Biochemist: The target is a cyclophilin-like protein from Cohaesibacter, possibly a single domain of it: MLVIASVGTSGAKAEEGKTKAMATETRITLTIKGTVINAVLNDSKTAKDLLDRLPLTLQLQGYEFDFCGVMPEGLAYKESDATTGWKNGDIAFGPGANWFTILYGGEEQSGDSGPLVKFGRISDPLSRLDALPRSISVTLAKAD

The starting nanobody, numbered sequentially, is: EVQLVESGGGLVQAGGSLRLSCVASGINIINNLMAWYRQPPGNERDWVATIQNDVTAYADSVKGRFTVSRDNAKNTLYLQMNSLEPEDTATYYCWDKFGNIWGQGTLVTVSS

The two are predicted to dock like this:
């Protein structure tokens, strides 16, 4: 067979990752000075807006619970998606100050914090963030 | 003790300009993510502008009219407000993310 099915089609599971492999989530990478960290975005309005802008480089500063940076043009979001609290590993947009954030700590203390639009999460172990310097340049790109 | 103190508010006619200052003490604001918010009378606090390093962002209602800036040597955040409208009437607050500190606010009243 062998057909060439370009099967690429069959190998298209990677491609299908963008169509229907299964998850409602889309894989992205975060690259900092050659370190590549894996993450996923959900299928929210905010996630789709970010995907349309990739590849995108952001300057982030490290704080007690997150790496955070200003977005000159904010992400689109549904008001109902902006909720208080977070889980460690969340990737979020803060409409209250137009910021992008990667949250790595403080989930037990987060209950009234926000609101934030959680639209993705780090899929690698969070300990991979520990070695990063306090000021980082992160390039976000679609995986594959 | 860490404080942010806003000043420069006042009464101004529509179309006018004001510059607000936010002087920080007890904390170094160099390159920190800082923001201006405003609370119109009887309303919730709304985001106005954010700065981190040299990157800025603005609420749609103020784009093109307001400019946020910072003088690191004076440890001071500014908000230049031009082409003021009555809807800009509010108490304006500055906020610093690193210290999670708010100022006490400065009132801006824009009359027709």
């Amino acid at each position: 067979m062998l057909v060439i099915a370009s099967v690429g089609t069959s190998g298209a599971k990677a491609e299908e990752g963008k169509t229907k492999a299964m998850a409602t989530e889309t894989r992205i990478t975060l690259t900092i000075k050659g370190t590549v960290i894996n993450a996923v975005l959900n299928d929210s309005k905010t996630a789709k807006d970010l995907l349309d802008r990739l590849p995108l480089t952001l300057q982030l500063q490290g704080y007690e619970f997150d790496f955070c940076g200003v977005m000159p043009e904010g992400l689109a979001y549904k008001e109902s998606d902006a909720t208080t609290g977070w889980k460690n590993g969340d990737i979020a947009f803060g409409p209250g100050a137009n910021w992008f954030t990667i949250l790595y700590g403080g989930e037990e203390q987060s209950g009234d914090s926000g609101p934030l639009v959680k639209f993705g999460r780090i899929s690698d172990p969070l300990s991979r963030l520990d070695a990063l310097p306090r000021s980082i340049s992160v390039t976000l790109a679609k995986a594959d | 003790e860490v404080q942010l103190v806003e000043s420069g508010g006042g009464l101004v006619q529509a179309g006018g300009s004001l510059r607000l200052s936010c002087v920080a003490s007890g904390i170094n604001i160099i390159n920190n993510l800082m923001a201006w918010y405003r609370q119109p009378p009887g309303n919730e606090r709304d985001w106005v502008a954010t700065i981190q390093n040299d990157v800025t962002a603005y609420a749609d209602s103020v784009k093109g009219r307001f400019t946020v800036s910072r003088d690191n040597a004076k440890n001071t955040l500014y908000l230049q407000m031009n082409s003021l409208e009555p809807e800009d009437t509010a108490t304006y607050y500055c906020w610093d993310k690193f210290g999670n500190i708010w100022g006490q606010g400065t009132l801006v009243t824009v009359s027709s």

Every structure and effect here comes from prediction, with no binding measurements behind it.

What does the binder mutation L33→N do?

Structural biologist: L33, in CDR1, rests against the target's V70 and W99, and its backbone hydrogen-bonds to Y63. The mutant is a far poorer predicted binder, with no reliable placement on the target. A polar amide probably suits those nonpolar neighbours badly.

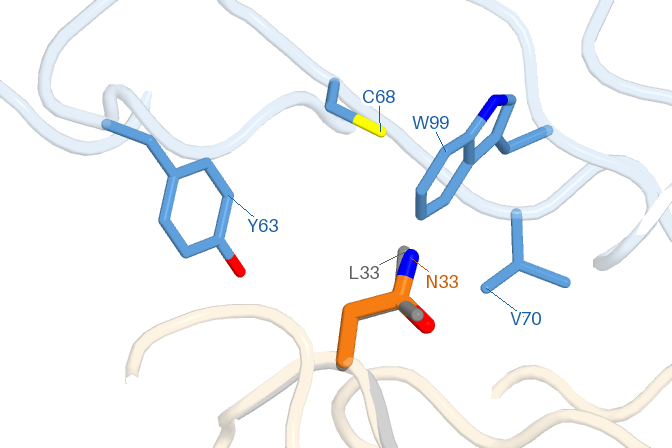
L33→N overlaid on the earlier pose near Y63, V70 and W99, with the old side chain gray, the new one orange and target residues blue. The close-ups each come from a single predicted structure, whose polar contacts are dashed; the description keeps to bonds found in a majority of the models.

Biochemist: And L33→W, which puts a large aromatic ring where leucine meets V70 and W99?

Structural biologist: Computed binding goes down sharply, and the pose is again uncertain. Being hydrophobic is evidently not enough; the indole may be too bulky.

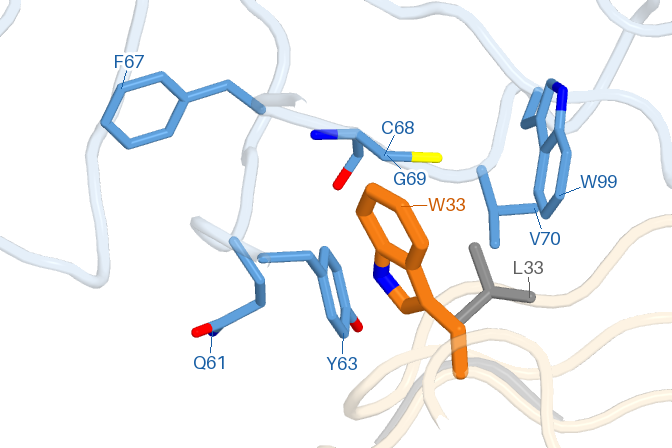
L33→W overlaid on the earlier pose, near target Y63, C68, V70 and W99.

Biochemist: What about A57→L in CDR2?

Structural biologist: A57 lies against the target's P72 and N98. With leucine, the modelled interface deteriorates badly and no dependable pose emerges. There may be room for little more than a methyl group.

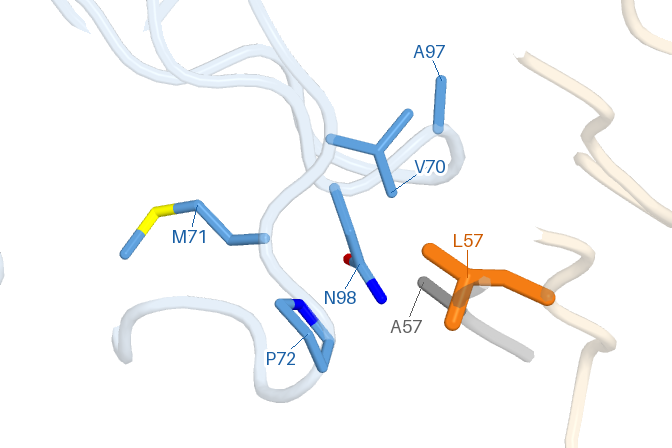
A57→L beside target V70, P72 and N98.

Biochemist: How does Q52→V fare, also in CDR2?

Structural biologist: Q52 hydrogen-bonds to the target backbone at C68 and V70, and leans on V70. This mutant is a much poorer predicted binder, with no trustworthy pose. Valine is shorter and its side chain cannot hydrogen-bond, so it probably leaves that strand without a partner.

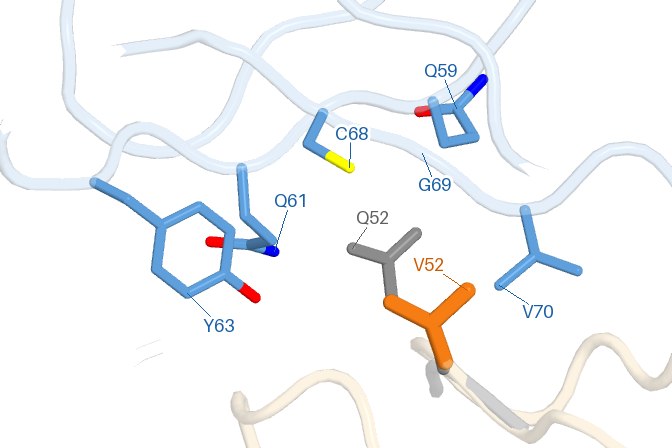
Q52→V overlaid on the earlier pose, near target C68, G69 and V70.

Biochemist: V55→I adds a single carbon to the same loop. What happens?

Structural biologist: V55 touches the target's V70 and P72. The modelled interface improves, so this mutant becomes the template. Isoleucine retains those contacts and reaches Q59, plausibly covering the patch more fully.

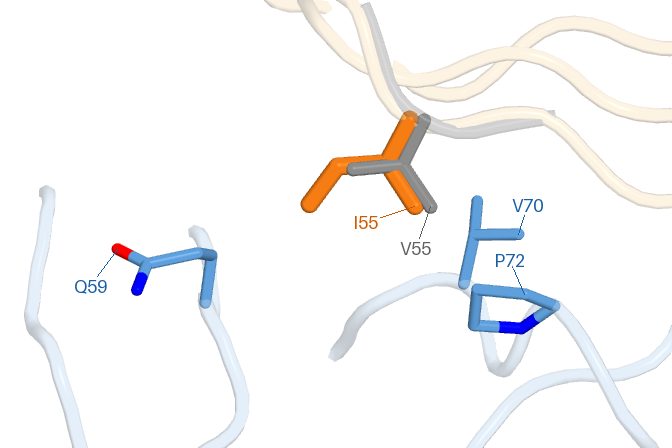
V55→I with target Q59, V70 and P72.

Biochemist: On that template, what does K97→T do in CDR3?

Structural biologist: K97 runs along the target's Y63, C68 and W99 and forms a salt bridge with D66. Computed binding drops steeply. Threonine only grazes W99, although binder N31 gains a backbone hydrogen bond to Y63 and binder T50 settles against A97. Lysine likely matters both for its long nonpolar stem and for its charged tip.

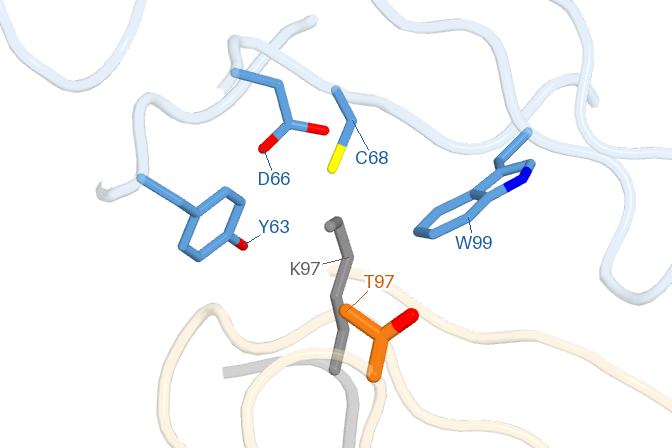
K97→T with target Y63, D66, C68 and W99.

Biochemist: And L33→P, where leucine touches V70 and W99 and bonds to Y63 through its backbone?

Structural biologist: The modelled interface deteriorates severely, leaving no credible pose. Proline lacks a backbone NH and has less reach. Together with asparagine and tryptophan, it suggests that this site wants leucine's particular size and shape.

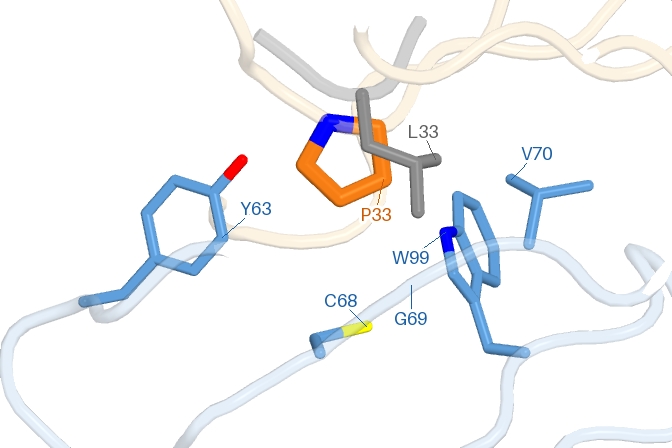
L33→P near target Y63, V70 and W99.

Biochemist: A57→Q offers a polar side chain where alanine meets P72 and N98. How does it do?

Structural biologist: It is a far poorer predicted binder and cannot be placed with confidence. Polar and nonpolar replacements fare alike here, which points to size as the likely problem.

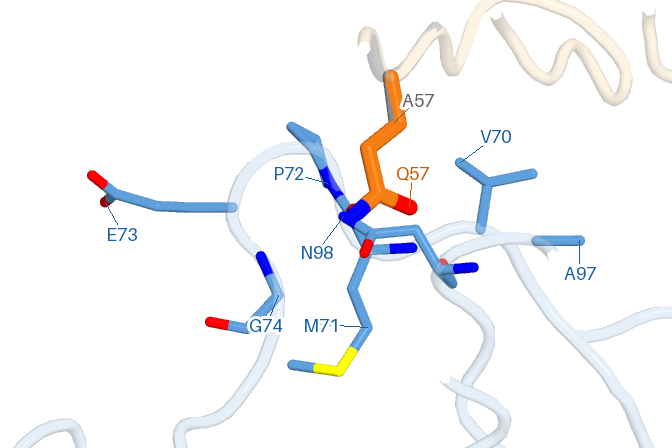
A57→Q overlaid on the earlier pose, near target P72, A97 and N98.

Biochemist: What about I55→L, swapping the isoleucine on Q59, V70 and P72 for its isomer?

Structural biologist: Computed binding is essentially unchanged, and the template keeps isoleucine. Leucine holds V70 and P72 but loses Q59, while binder Q52 picks up G69. The Q59 contact therefore seems dispensable in this setting, and may not be the whole reason isoleucine outdoes valine.

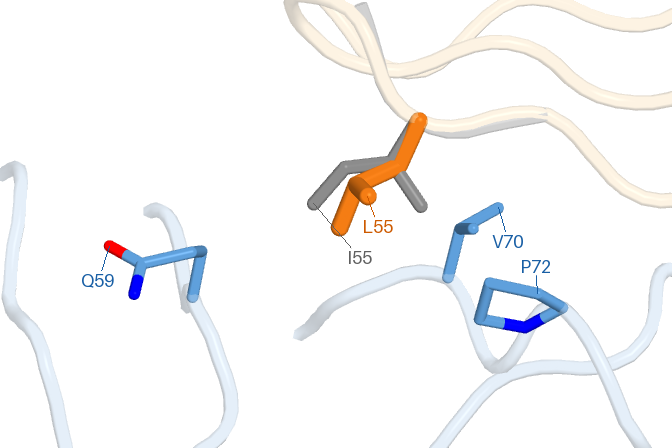
I55→L with target Q59, V70 and P72, the old binder overlaid on the new pose.

Biochemist: What happens with F98→P and N100→D together in CDR3?

Structural biologist: F98 sits against the target's Y63, whereas N100 has no persistent target contact. The double mutant is a better predicted binder and becomes the template. P98 still meets Y63, D100 makes no steady contact, and binder N31 gains a backbone hydrogen bond to Y63. Meanwhile, binder Q52 lets go of V70 and binder K97 comes off Y63. Proline might stiffen the loop, but the contacts do not explain the gain, and neither mutation can be credited alone.

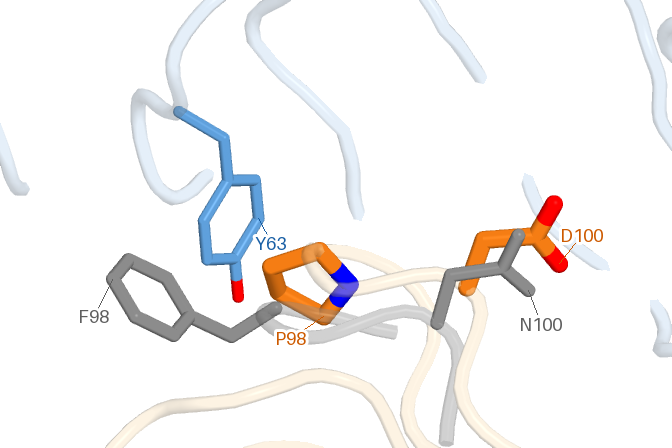
F98→P and N100→D with target Y63.

Biochemist: Next is T50→L, in CDR2.

Structural biologist: T50 nestles against the target's V70 and A97 and hydrogen-bonds to the A97 backbone. Computed binding goes down heavily, with no convincing pose. Leucine removes the hydroxyl and adds bulk, and either could be responsible.

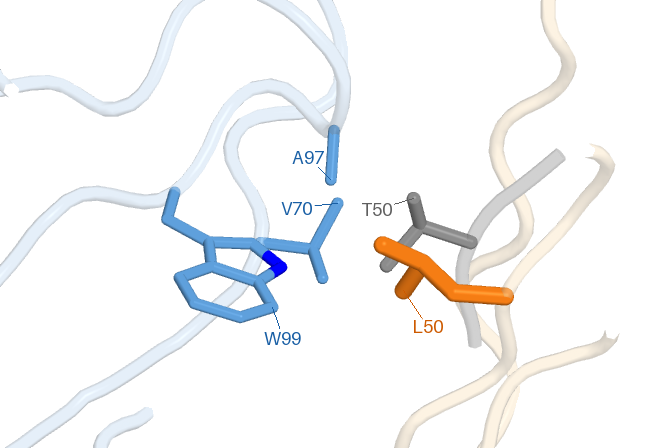
T50→L near target V70, A97 and W99.

Biochemist: And N32→T, in CDR1?

Structural biologist: N32 only brushes the target's Y63. The modelled interface improves, and the mutation joins the template. Threonine also just brushes Y63, but binder K97 regains its contact with that ring, while binder N31 loses its backbone hydrogen bond to it. The benefit may be indirect, through a small adjustment of the loops.

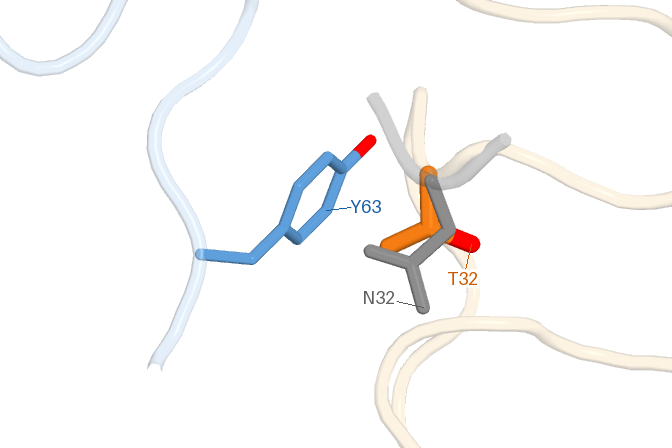
N32→T beside target Y63.

Biochemist: How does Q52→F fare?

Structural biologist: In the current template, Q52 lies against the target's Y63 and hydrogen-bonds both to it and to the C68 backbone. The mutant is a much poorer predicted binder. Phenylalanine spreads over Q59, L60, Q61, G69 and V70, but the hydrogen bonds disappear and binder K97 loses W99. As with valine, the likely lesson is that nonpolar contact cannot replace glutamine's polar bonds.

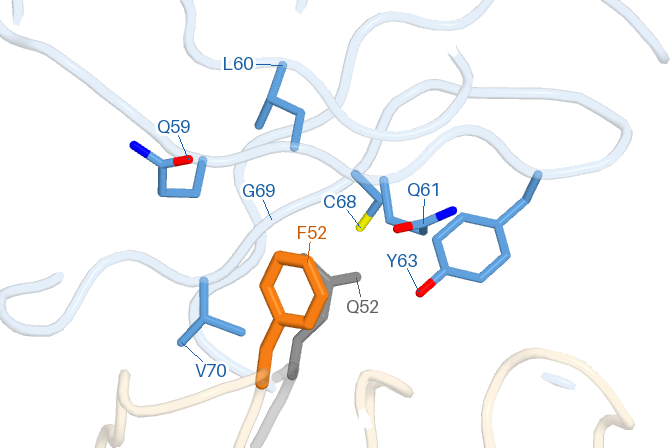
Q52→F with target Q59, L60, Q61, Y63, C68, G69 and V70.

Biochemist: What does I55→L do on this template, where isoleucine still touches Q59, V70 and P72?

Structural biologist: This time computed binding falls a long way, so isoleucine stays. Leucine keeps Q59 and V70 but misses P72, while binder Q52 returns to V70 and bonds to its backbone. Leucine held P72 when the swap was neutral, so that contact may be the important one. The same mutation can evidently behave differently once positions 32, 98 and 100 have changed.

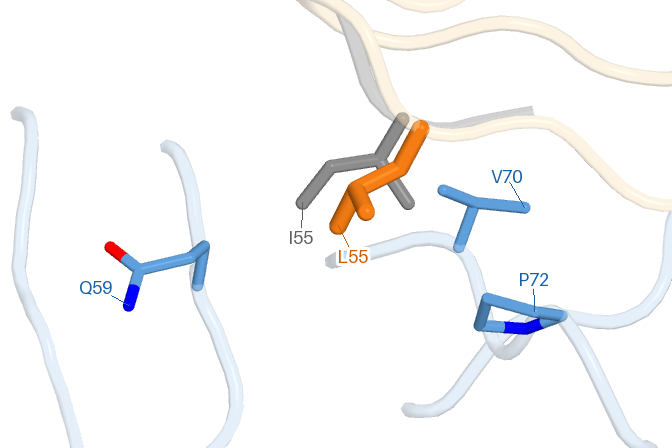
I55→L with target Q59, V70 and P72.

Biochemist: And N53→S, in CDR2?

Structural biologist: N53 makes only glancing contact with the target's Q61. The modelled interface stays about the same, and the template keeps asparagine. Serine's contact is just as faint, so this position probably contributes little.

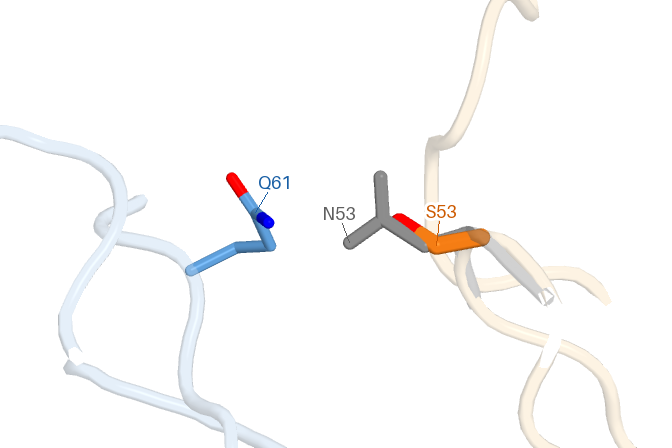
N53→S beside target Q61.

Biochemist: Which design comes out best overall?

Structural biologist: The template carrying N32→T, V55→I, F98→P and N100→D. It is a far better predicted binder than the starting nanobody, with a confidently modelled interface: EVQLVESGGGLVQAGGSLRLSCVASGINIINTLMAWYRQPPGNERDWVATIQNDITAYADSVKGRFTVSRDNAKNTLYLQMNSLEPEDTATYYCWDKPGDIWGQGTLVTVSS

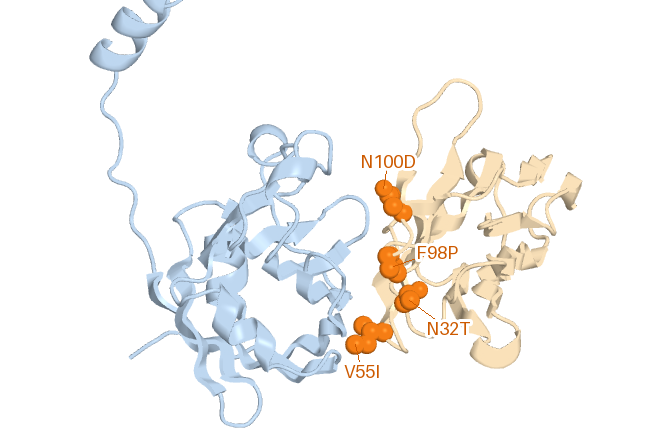
The final complex, with the target pale blue, the binder pale orange and side chains that differ from the start as orange spheres.

Biochemist: So what does this target want from a binder?

Structural biologist: The predictions favor closely fitting aliphatic side chains around the target's V70: leucine at binder position 33, against V70 and W99, and isoleucine at 55, spanning Q59, V70 and P72. Position 57 appears to need something as small as alanine beside P72 and N98.

They also favor specific polar partners. Binder T50 bonds to the A97 backbone, Q52 to Y63 and the C68 backbone, and K97 pairs with D66 while lying along Y63, C68 and W99. The framework residues Y37, on G96, and W47, on G96, A97 and N98, complete the interface, though no mutant probes them. At the margins, T32 and the combination of P98 and D100 are preferred, and position 53 accepts asparagine or serine.

The changes to avoid, by these predictions, are added bulk at 57, a polar, oversized or proline residue at 33, nonpolar replacements at 50 and 52, and a short, uncharged residue at 97. Even leucine at 55 is risky, because its effect depends on the rest of the binder.